The target is the ribonuclease P protein component from the Terrabacteria group: MRRVVKREHRILKNEQFQNIIKNGKLTKTPLCYGYFAPNELETLRVGVAVSKKIGNAVTRNKIKRQIKAIVRPYIKTHTGDFIIVAKKEINNSSFGDLVDAIAKIFDSNGD

The starting binder is a nanobody, numbered sequentially along its chain: DVQLVESGGGLVQPGGSLRLSCAASESILSIKFIAWYRQGPGEQRELVAVIFILGGAIYADSVKGRFTISRDNAKNMVYLLMSNLRPEDTAVYYCNRLRETPWGQGTQVTVSS

Here is the predicted structure of the unmutated complex.
Amino acid sequence: MRRVVKREHRILKNEQFQNIIKNGKLTKTPLCYGYFAPNELETLRVGVAVSKKIGNAVTRNKIKRQIKAIVRPYIKTHTGDFIIVAKKEINNSSFGDLVDAIAKIFDSNGD
Amino acid sequence: DVQLVESGGGLVQPGGSLRLSCAASESILSIKFIAWYRQGPGEQRELVAVIFILGGAIYADSVKGRFTISRDNAKNMVYLLMSNLRPEDTAVYYCNRLRETPWGQGTQVTVSS
């Protein structure tokens, strides 16, 4: 029951976020980078980073929402900490391209 | 290999509903991703919806709230229930595993008054 609590799907502390980027396993895709580290919670936690260089606040928030929506089904099949970092190429991508890129990240780890 | 065959297309008025079916030649229990795509006249094929192995679903923004993808593992079927159809939903609809080829023949949906 508690594994359906949404807070368990988010990286809670900035220090954990930075540590995962520095030390985690990197998966490169055309649209984003995926950083992975296992966690002791046996749950999935996902952080999404979209740089100001990618666009204005409206654009960045749209990208974050899209990524979070695509990630949500992985809660039932994956564990660990993931950080997804958008690349500028995401601005010219389709929904399908983004779904494919995120699937590659999750095929690599956490399964 | 699993073959996926689309059916259920047709002519429907704006605001109407239609359910597309995707019949699999084998069990879909272990298939991680099954998706509906569509290709309108003169357009590139685009992803519409994905159903994940444990029933989670994601949707393109253009169809969110109007379309529902589902799977029936016992019948080896995936469905796309389309509601509140609009002329821009006119397309050939395809089902396939995510990122897989080749494509089936698809099923035509035409939304016209």

All structures and binding outcomes here are computed predictions, not measurements.

Given p.Ile58Val, the model expects improved binding. In the binder's second complementarity-determining region (CDR2), Ile58 lies against a hydrophobic patch formed by target Ile70, Pro73, Phe95 and Val99. Valine, one carbon smaller, gives up Val99 and keeps the rest. It may fit more comfortably, though the contacts alone do not explain the gain. This mutant becomes the baseline, the best design so far, on which the next is built.

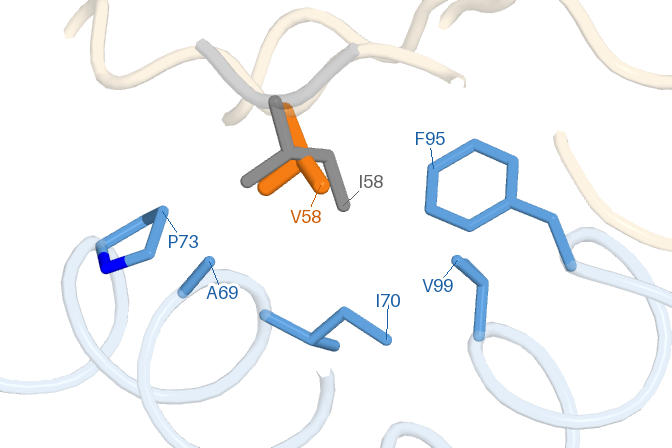
The p.Ile58Val site, with the old side chain gray, the new one orange, and target Ala69, Ile70, Pro73, Phe95 and Val99 blue. These views use one predicted model apiece and draw its polar contacts as dashes; only those that persist from model to model count as bonds in the text.

The substitution p.Ala57Tyr leaves the predicted hold on the target far looser than the baseline's. Ala57, in CDR2, only grazes target Pro73, and with tyrosine the binder cannot be placed reliably. The bulky ring may disturb the loop, but there are no trustworthy contacts to confirm that. Alanine stays.

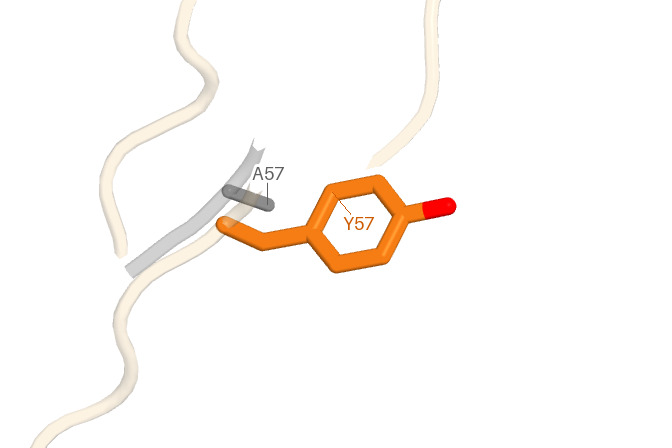
The p.Ala57Tyr site, with no target residue near enough to draw.

In the model, p.Leu98Asn seems to hurt binding badly. Leu98, in CDR3, rests against target Val99, whereas the asparagine mutant yields no dependable arrangement of the complex. A polar amide is plausibly a poor partner for valine, since burying it costs hydrogen bonds to water. Leucine is kept.

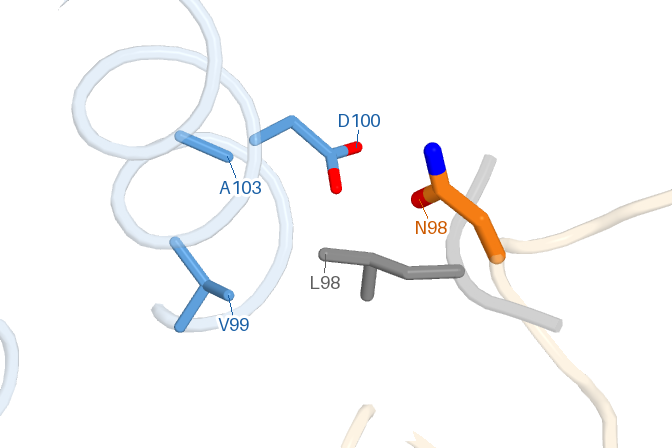
The p.Leu98Asn site beside target Val99, Asp100 and Ala103.

Next comes p.Phe33Trp, predicted to be a looser binder than the baseline. Phe33, in CDR1, contacts target Tyr74 and Ala103. Tryptophan stays against Tyr74 and adds a hydrogen bond to it, but loses Ala103. The larger ring perhaps fits less well, and a new hydrogen bond need not compensate. It is not adopted.

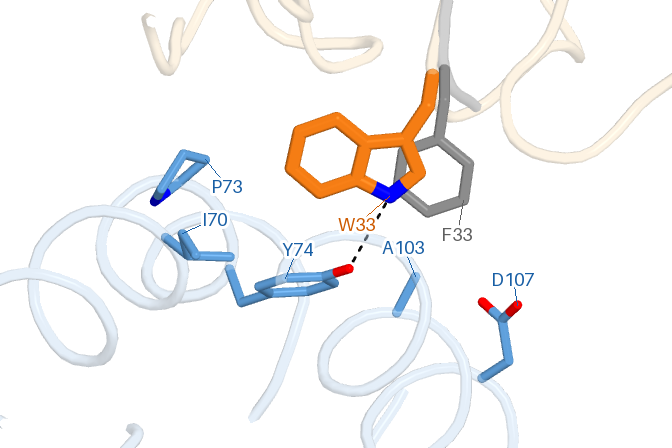
The p.Phe33Trp site among target Ile70, Pro73, Tyr74, Ala103 and Asp107.

According to the prediction, p.Arg99Gly makes the binder worse at holding the target. Arg99, in CDR3, leans on target Asp100 and forms a salt bridge, a pairing of opposite charges, with Asp107. Glycine makes no lasting contact, and leaving this acidic surface unpartnered probably explains the loss. Arginine remains.

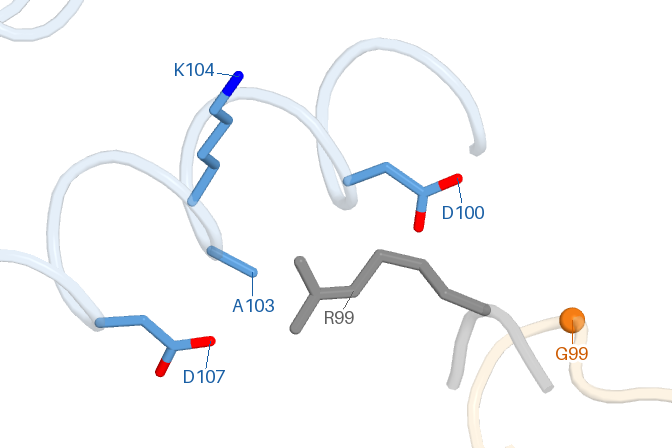
The p.Arg99Gly site facing target Asp100, Ala103, Lys104 and Asp107.

Modelled binding under p.Phe33Val/p.Val58Thr is severely impaired. Binder Val33 loses the ring's contacts with target Tyr74 and Ala103. Binder Thr58 keeps target Ile70 and Phe95 and hydrogen-bonds to the Ala69 backbone, but lets go of Pro73. A salt bridge gained between binder Lys32 and target Asp111 does not rescue the mutant. Lost hydrophobic contact is a likely cause, though neither substitution can be singled out, and both are dropped.

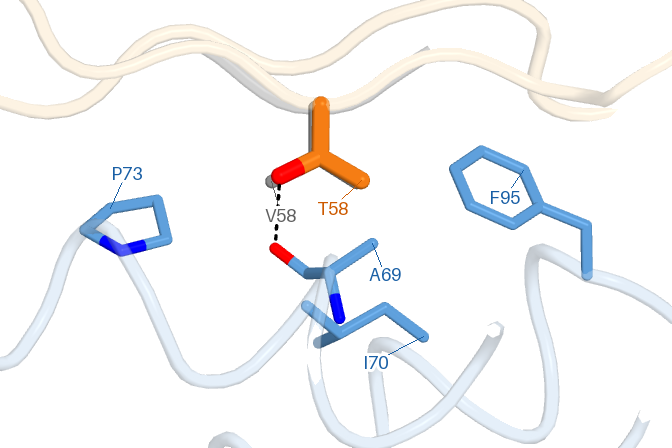
The p.Val58Thr site with target Ala69, Ile70, Pro73 and Phe95.

Given p.Ile53Glu/p.Val58Ile, the model expects diminished binding. In CDR2, Ile53 only brushes target Thr77, and glutamate finds no steady partner. Binder Ile58 regains target Val99, while binder Lys32 pairs with target Asp111. Isoleucine at 58 has already fared worse than valine, so the reversion could account for the decline, leaving the glutamate's effect unknown. The baseline stands.

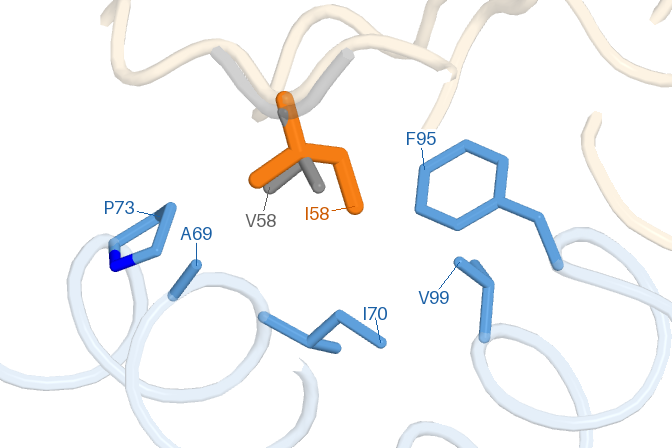
The p.Val58Ile site against target Ile70, Pro73, Phe95 and Val99.

With p.Arg99Tyr, the predicted grip is far looser than the baseline's. Tyrosine still touches target Asp100 but, being uncharged, cannot keep the salt bridge to Asp107. As with glycine, this suggests that the charge pair matters in this baseline, although the contacts do not show why tyrosine costs more. The mutant is set aside.

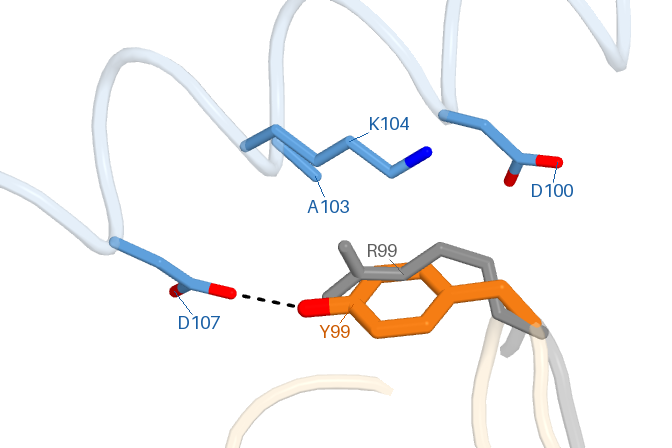
The p.Arg99Tyr site near target Asp100, Ala103, Lys104 and Asp107.

The substitution p.Gly56Asp seems to help binding in the model. Gly56, in CDR2, hardly reaches target Pro73. Aspartate settles against both Pro73 and Lys76 of the target and forms a salt bridge with the lysine. Either the added surface contact or the charge pairing could be responsible, and this mutant alone cannot separate them. Asp56 joins Val58 in the baseline.

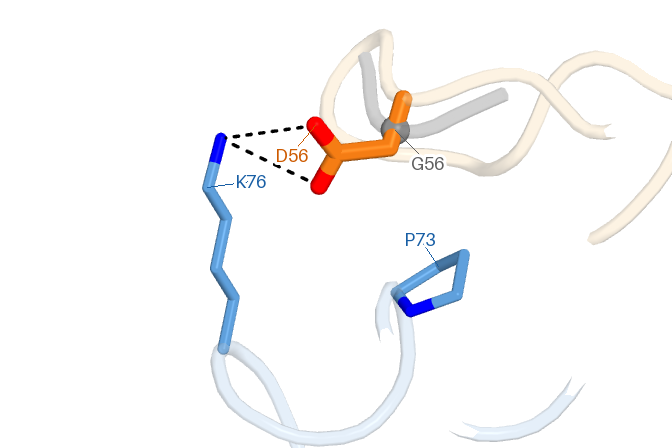
The p.Gly56Asp site beside target Pro73 and Lys76.

The mutant p.Phe52Met/p.Leu54Met is computed to bind far more loosely than the baseline. In CDR2, Met52 keeps phenylalanine's contacts with target Pro73 and Tyr74, but Met54 only skims target Lys76 and Thr77, where leucine sits closely. Flexible methionines may match these surfaces less well than a flat ring and a branched chain, despite also being hydrophobic. Their separate effects are unknown, and neither is kept.

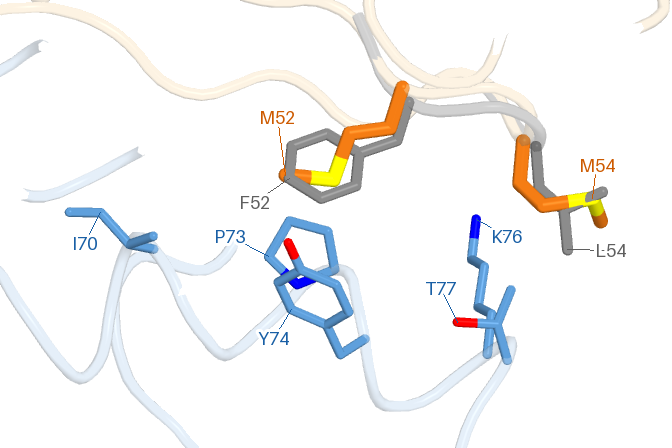
The p.Phe52Met/p.Leu54Met sites with target Pro73, Tyr74, Lys76 and Thr77.

According to the prediction, p.Phe33Arg/p.Thr101Glu makes the binder better at holding the target. Binder Arg33 retains target Ala103, exchanges ring packing against Tyr74 for a hydrogen bond, and adds a salt bridge to Asp107. Binder Lys32 now pairs with Asp107 too, while binder Arg99 shifts from resting on target Asp100 to forming salt bridges with it and Asp97. CDR3 position 101 has no steady contact before or after. Better charge matching along the acidic helix is a reasonable explanation, but neither substitution is tested alone. Both enter the baseline.

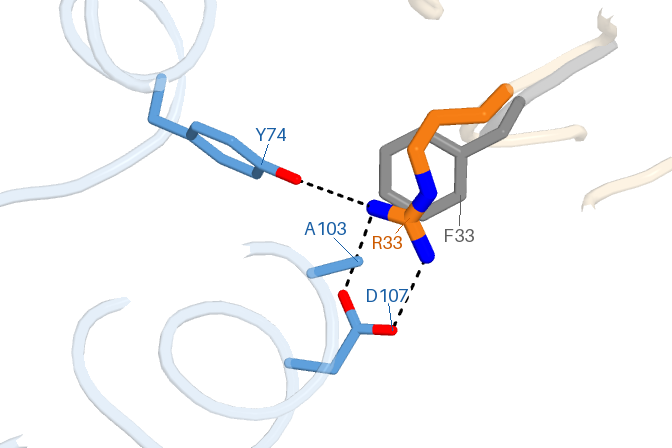
The p.Phe33Arg site facing target Tyr74, Ala103 and Asp107.

Predicted binding under p.Arg99Leu is essentially preserved. Leucine gives up arginine's contact with target Gly96 and its salt bridges to Asp97 and Asp100, lying instead against Asp100 and Lys104. Binder Arg33 also loses its hydrogen bond to target Tyr74. Glycine and tyrosine were costly here in an earlier baseline, so perhaps Arg99 matters less once Lys32 and Arg33 serve target Asp107, or perhaps leucine simply fits better. With no gain, Arg99 stays.

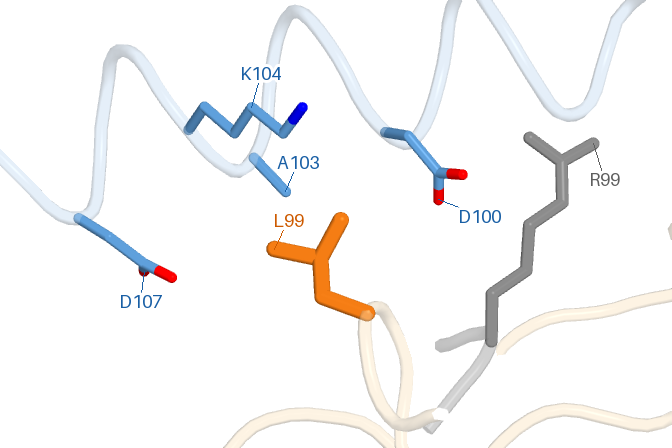
The p.Arg99Leu site, with the old binder laid onto the new pose, near target Asp100, Lys104 and Asp107.

Given p.Asp56Ser, the model expects binding to be about unaltered. Serine keeps target Pro73 but loses Lys76, salt bridge included. The advantage of aspartate over glycine may therefore come from having a small side chain against Pro73, or from a less flexible loop, more than from charge. Asp56 is retained.

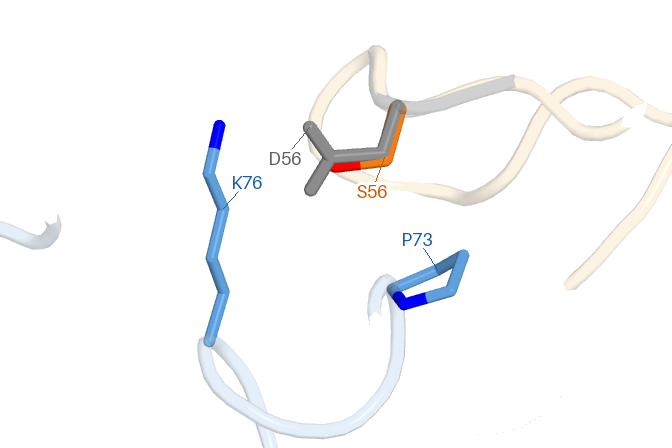
The p.Asp56Ser site next to target Pro73 and Lys76.

The substitution p.Phe52Asn loosens the predicted hold. Asparagine replaces the ring's packing against target Pro73 and Tyr74 with a hydrogen bond to the Pro73 backbone. Elsewhere, binder Arg33 loses its hydrogen bond to target Tyr74, binder Asp56 sits less closely on target Lys76, and binder Arg99 moves from target Asp97 toward Asp100 and Asp107. A small amide probably cannot cover the surface that a ring does. Phe52 stays.

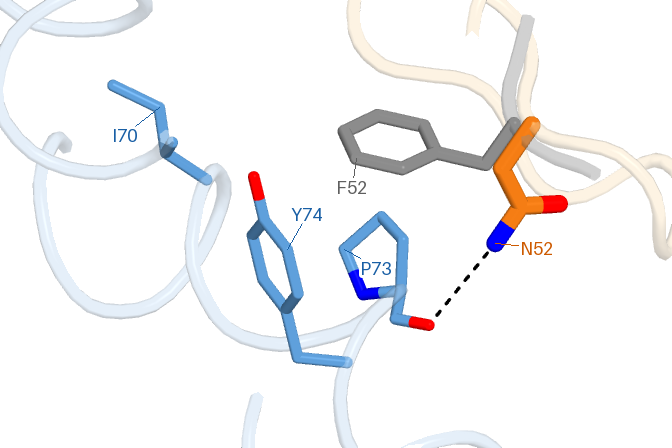
The p.Phe52Asn site with target Ile70, Pro73 and Tyr74.

Next is p.Phe52Tyr/p.Val58Leu, which seems not to matter for modelled binding. Binder Tyr52 keeps the ring against target Pro73 and Tyr74. Binder Leu58 holds target Ile70 and Pro73 but loses Phe95, and binder Asp56 eases away from target Lys76. Both substitutions conserve side-chain character, which may explain the tolerance, though opposing effects could also cancel. The baseline is unchanged.

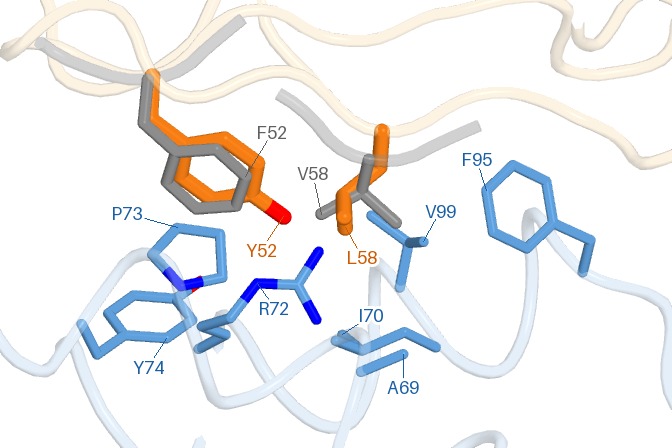
The p.Phe52Tyr/p.Val58Leu sites among target Ile70, Pro73, Tyr74 and Phe95.

The mutant p.Phe52Glu/p.Leu54Gly is predicted to bind more loosely than the baseline. Binder Glu52 still meets target Pro73 and Tyr74, adding a hydrogen bond to the tyrosine, while Gly54 loses target Lys76 and Thr77. Binder Arg99 draws closer to target Asp100. Placing a charge on a largely nonpolar surface and removing the leucine could each be costly. Neither is carried forward.

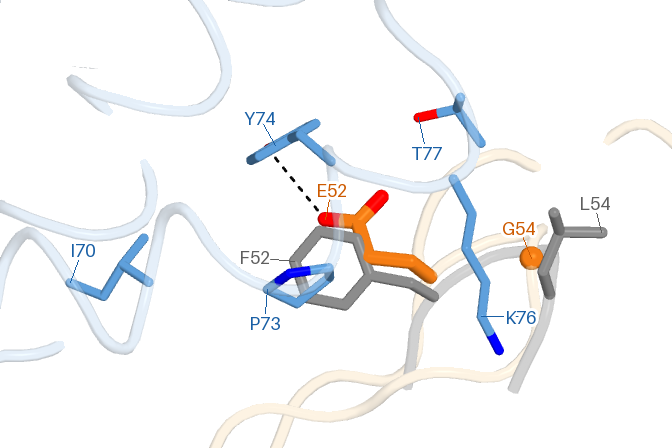
The p.Phe52Glu/p.Leu54Gly sites beside target Pro73, Tyr74, Lys76 and Thr77.

According to the prediction, p.Leu98Tyr makes the binder worse at holding the target. Tyrosine keeps leucine's contact with target Val99, reaches Asp100, and hydrogen-bonds to that side chain and to the Gly96 and Asp100 backbone. However, the salt bridges from binder Lys32 to target Asp107 and from binder Arg99 to target Asp97 disappear. Accommodating the ring may cost more nearby than it gains locally, and Leu98 remains.

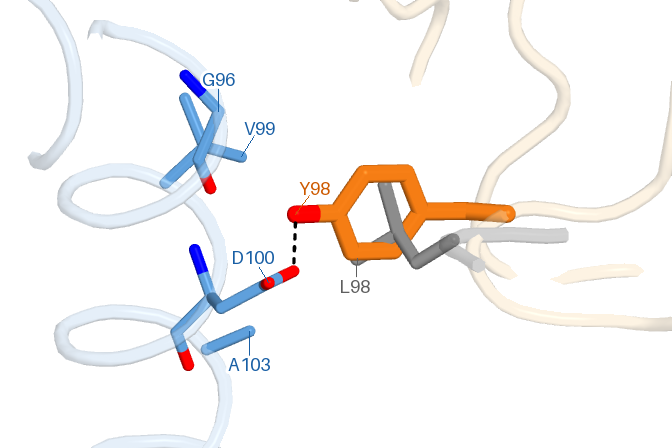
The p.Leu98Tyr site against target Gly96, Val99, Asp100 and Ala103.

Computed binding under p.Ile53Ala is roughly preserved. Binder Ile53 has only a glancing contact with target Thr77, and alanine has none that lasts, so there is apparently little to lose. The baseline keeps isoleucine.

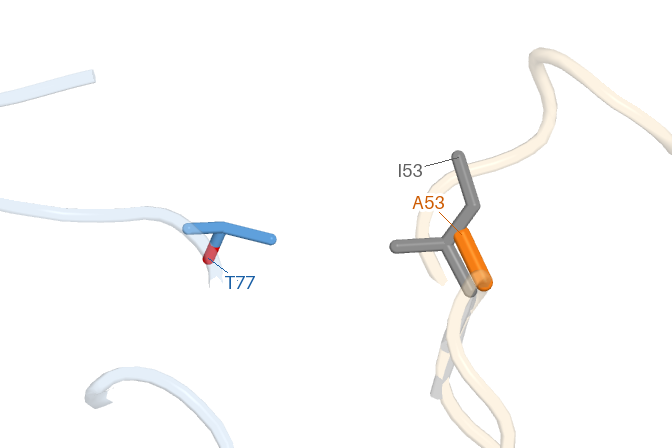
The p.Ile53Ala site near target Thr77.

Given p.Tyr59His, the model expects much the same binding. Either ring at this CDR2 position only grazes target Phe95, consistent with a minor role at the edge of the interface. Tyr59 stays.

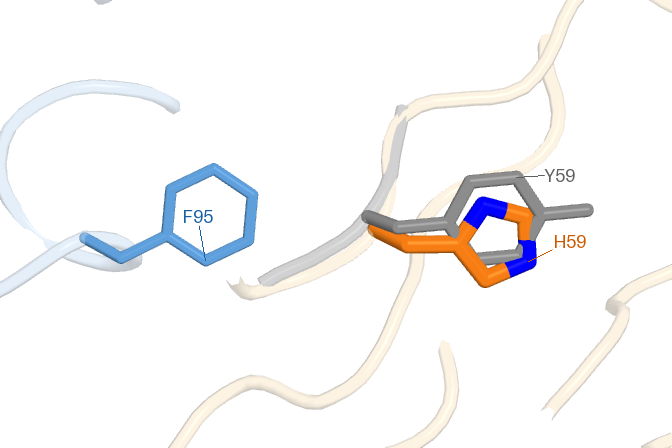
The p.Tyr59His site near target Phe95.

The best design overall carries p.Phe33Arg/p.Gly56Asp/p.Ile58Val/p.Thr101Glu, has a confidently modelled interface, and is predicted to bind far better than the starting nanobody: DVQLVESGGGLVQPGGSLRLSCAASESILSIKRIAWYRQGPGEQRELVAVIFILGDAVYADSVKGRFTISRDNAKNMVYLLMSNLRPEDTAVYYCNRLREEPWGQGTQVTVSS

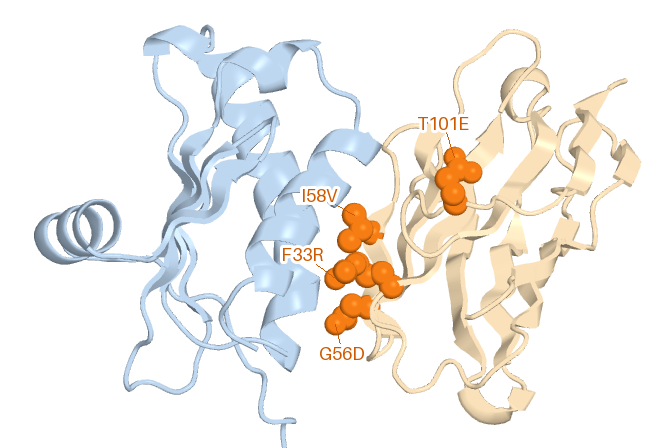
The whole final complex, with the target pale blue, the binder pale orange, and side chains that differ from the start as orange spheres.

For this target, the predictions favor a well-fitted hydrophobic center with positive charge alongside. The center calls for an aromatic ring at binder position 52 against target Pro73 and Tyr74, valine in preference to isoleucine at 58 against Ile70, Pro73 and Phe95, and leucine at 98 against Val99. Binder framework residues Leu47 and Ala60 also cover target Phe95, though neither is varied. Toward target Pro73, Lys76 and Thr77, the favored binder has a small side chain such as aspartate or serine at 56 and probably leucine at 54, which is only replaced in paired substitutions.

Along the acidic helix, the predictions favor binder Lys32 and Arg33 facing target Asp107, an arrangement seen only together with Glu101. Binder Arg99 then faces target Asp97 and Asp100, although leucine serves about as well in that setting. Binder positions 53 and 59 appear more permissive.

The predictions disfavor tyrosine at binder position 57, tryptophan at 33, asparagine or tyrosine at 98, loss of the ring at 52, and leaving target Asp107 without a positive partner. They also warn against accepting an extra hydrogen bond at the price of existing packing or neighboring salt bridges.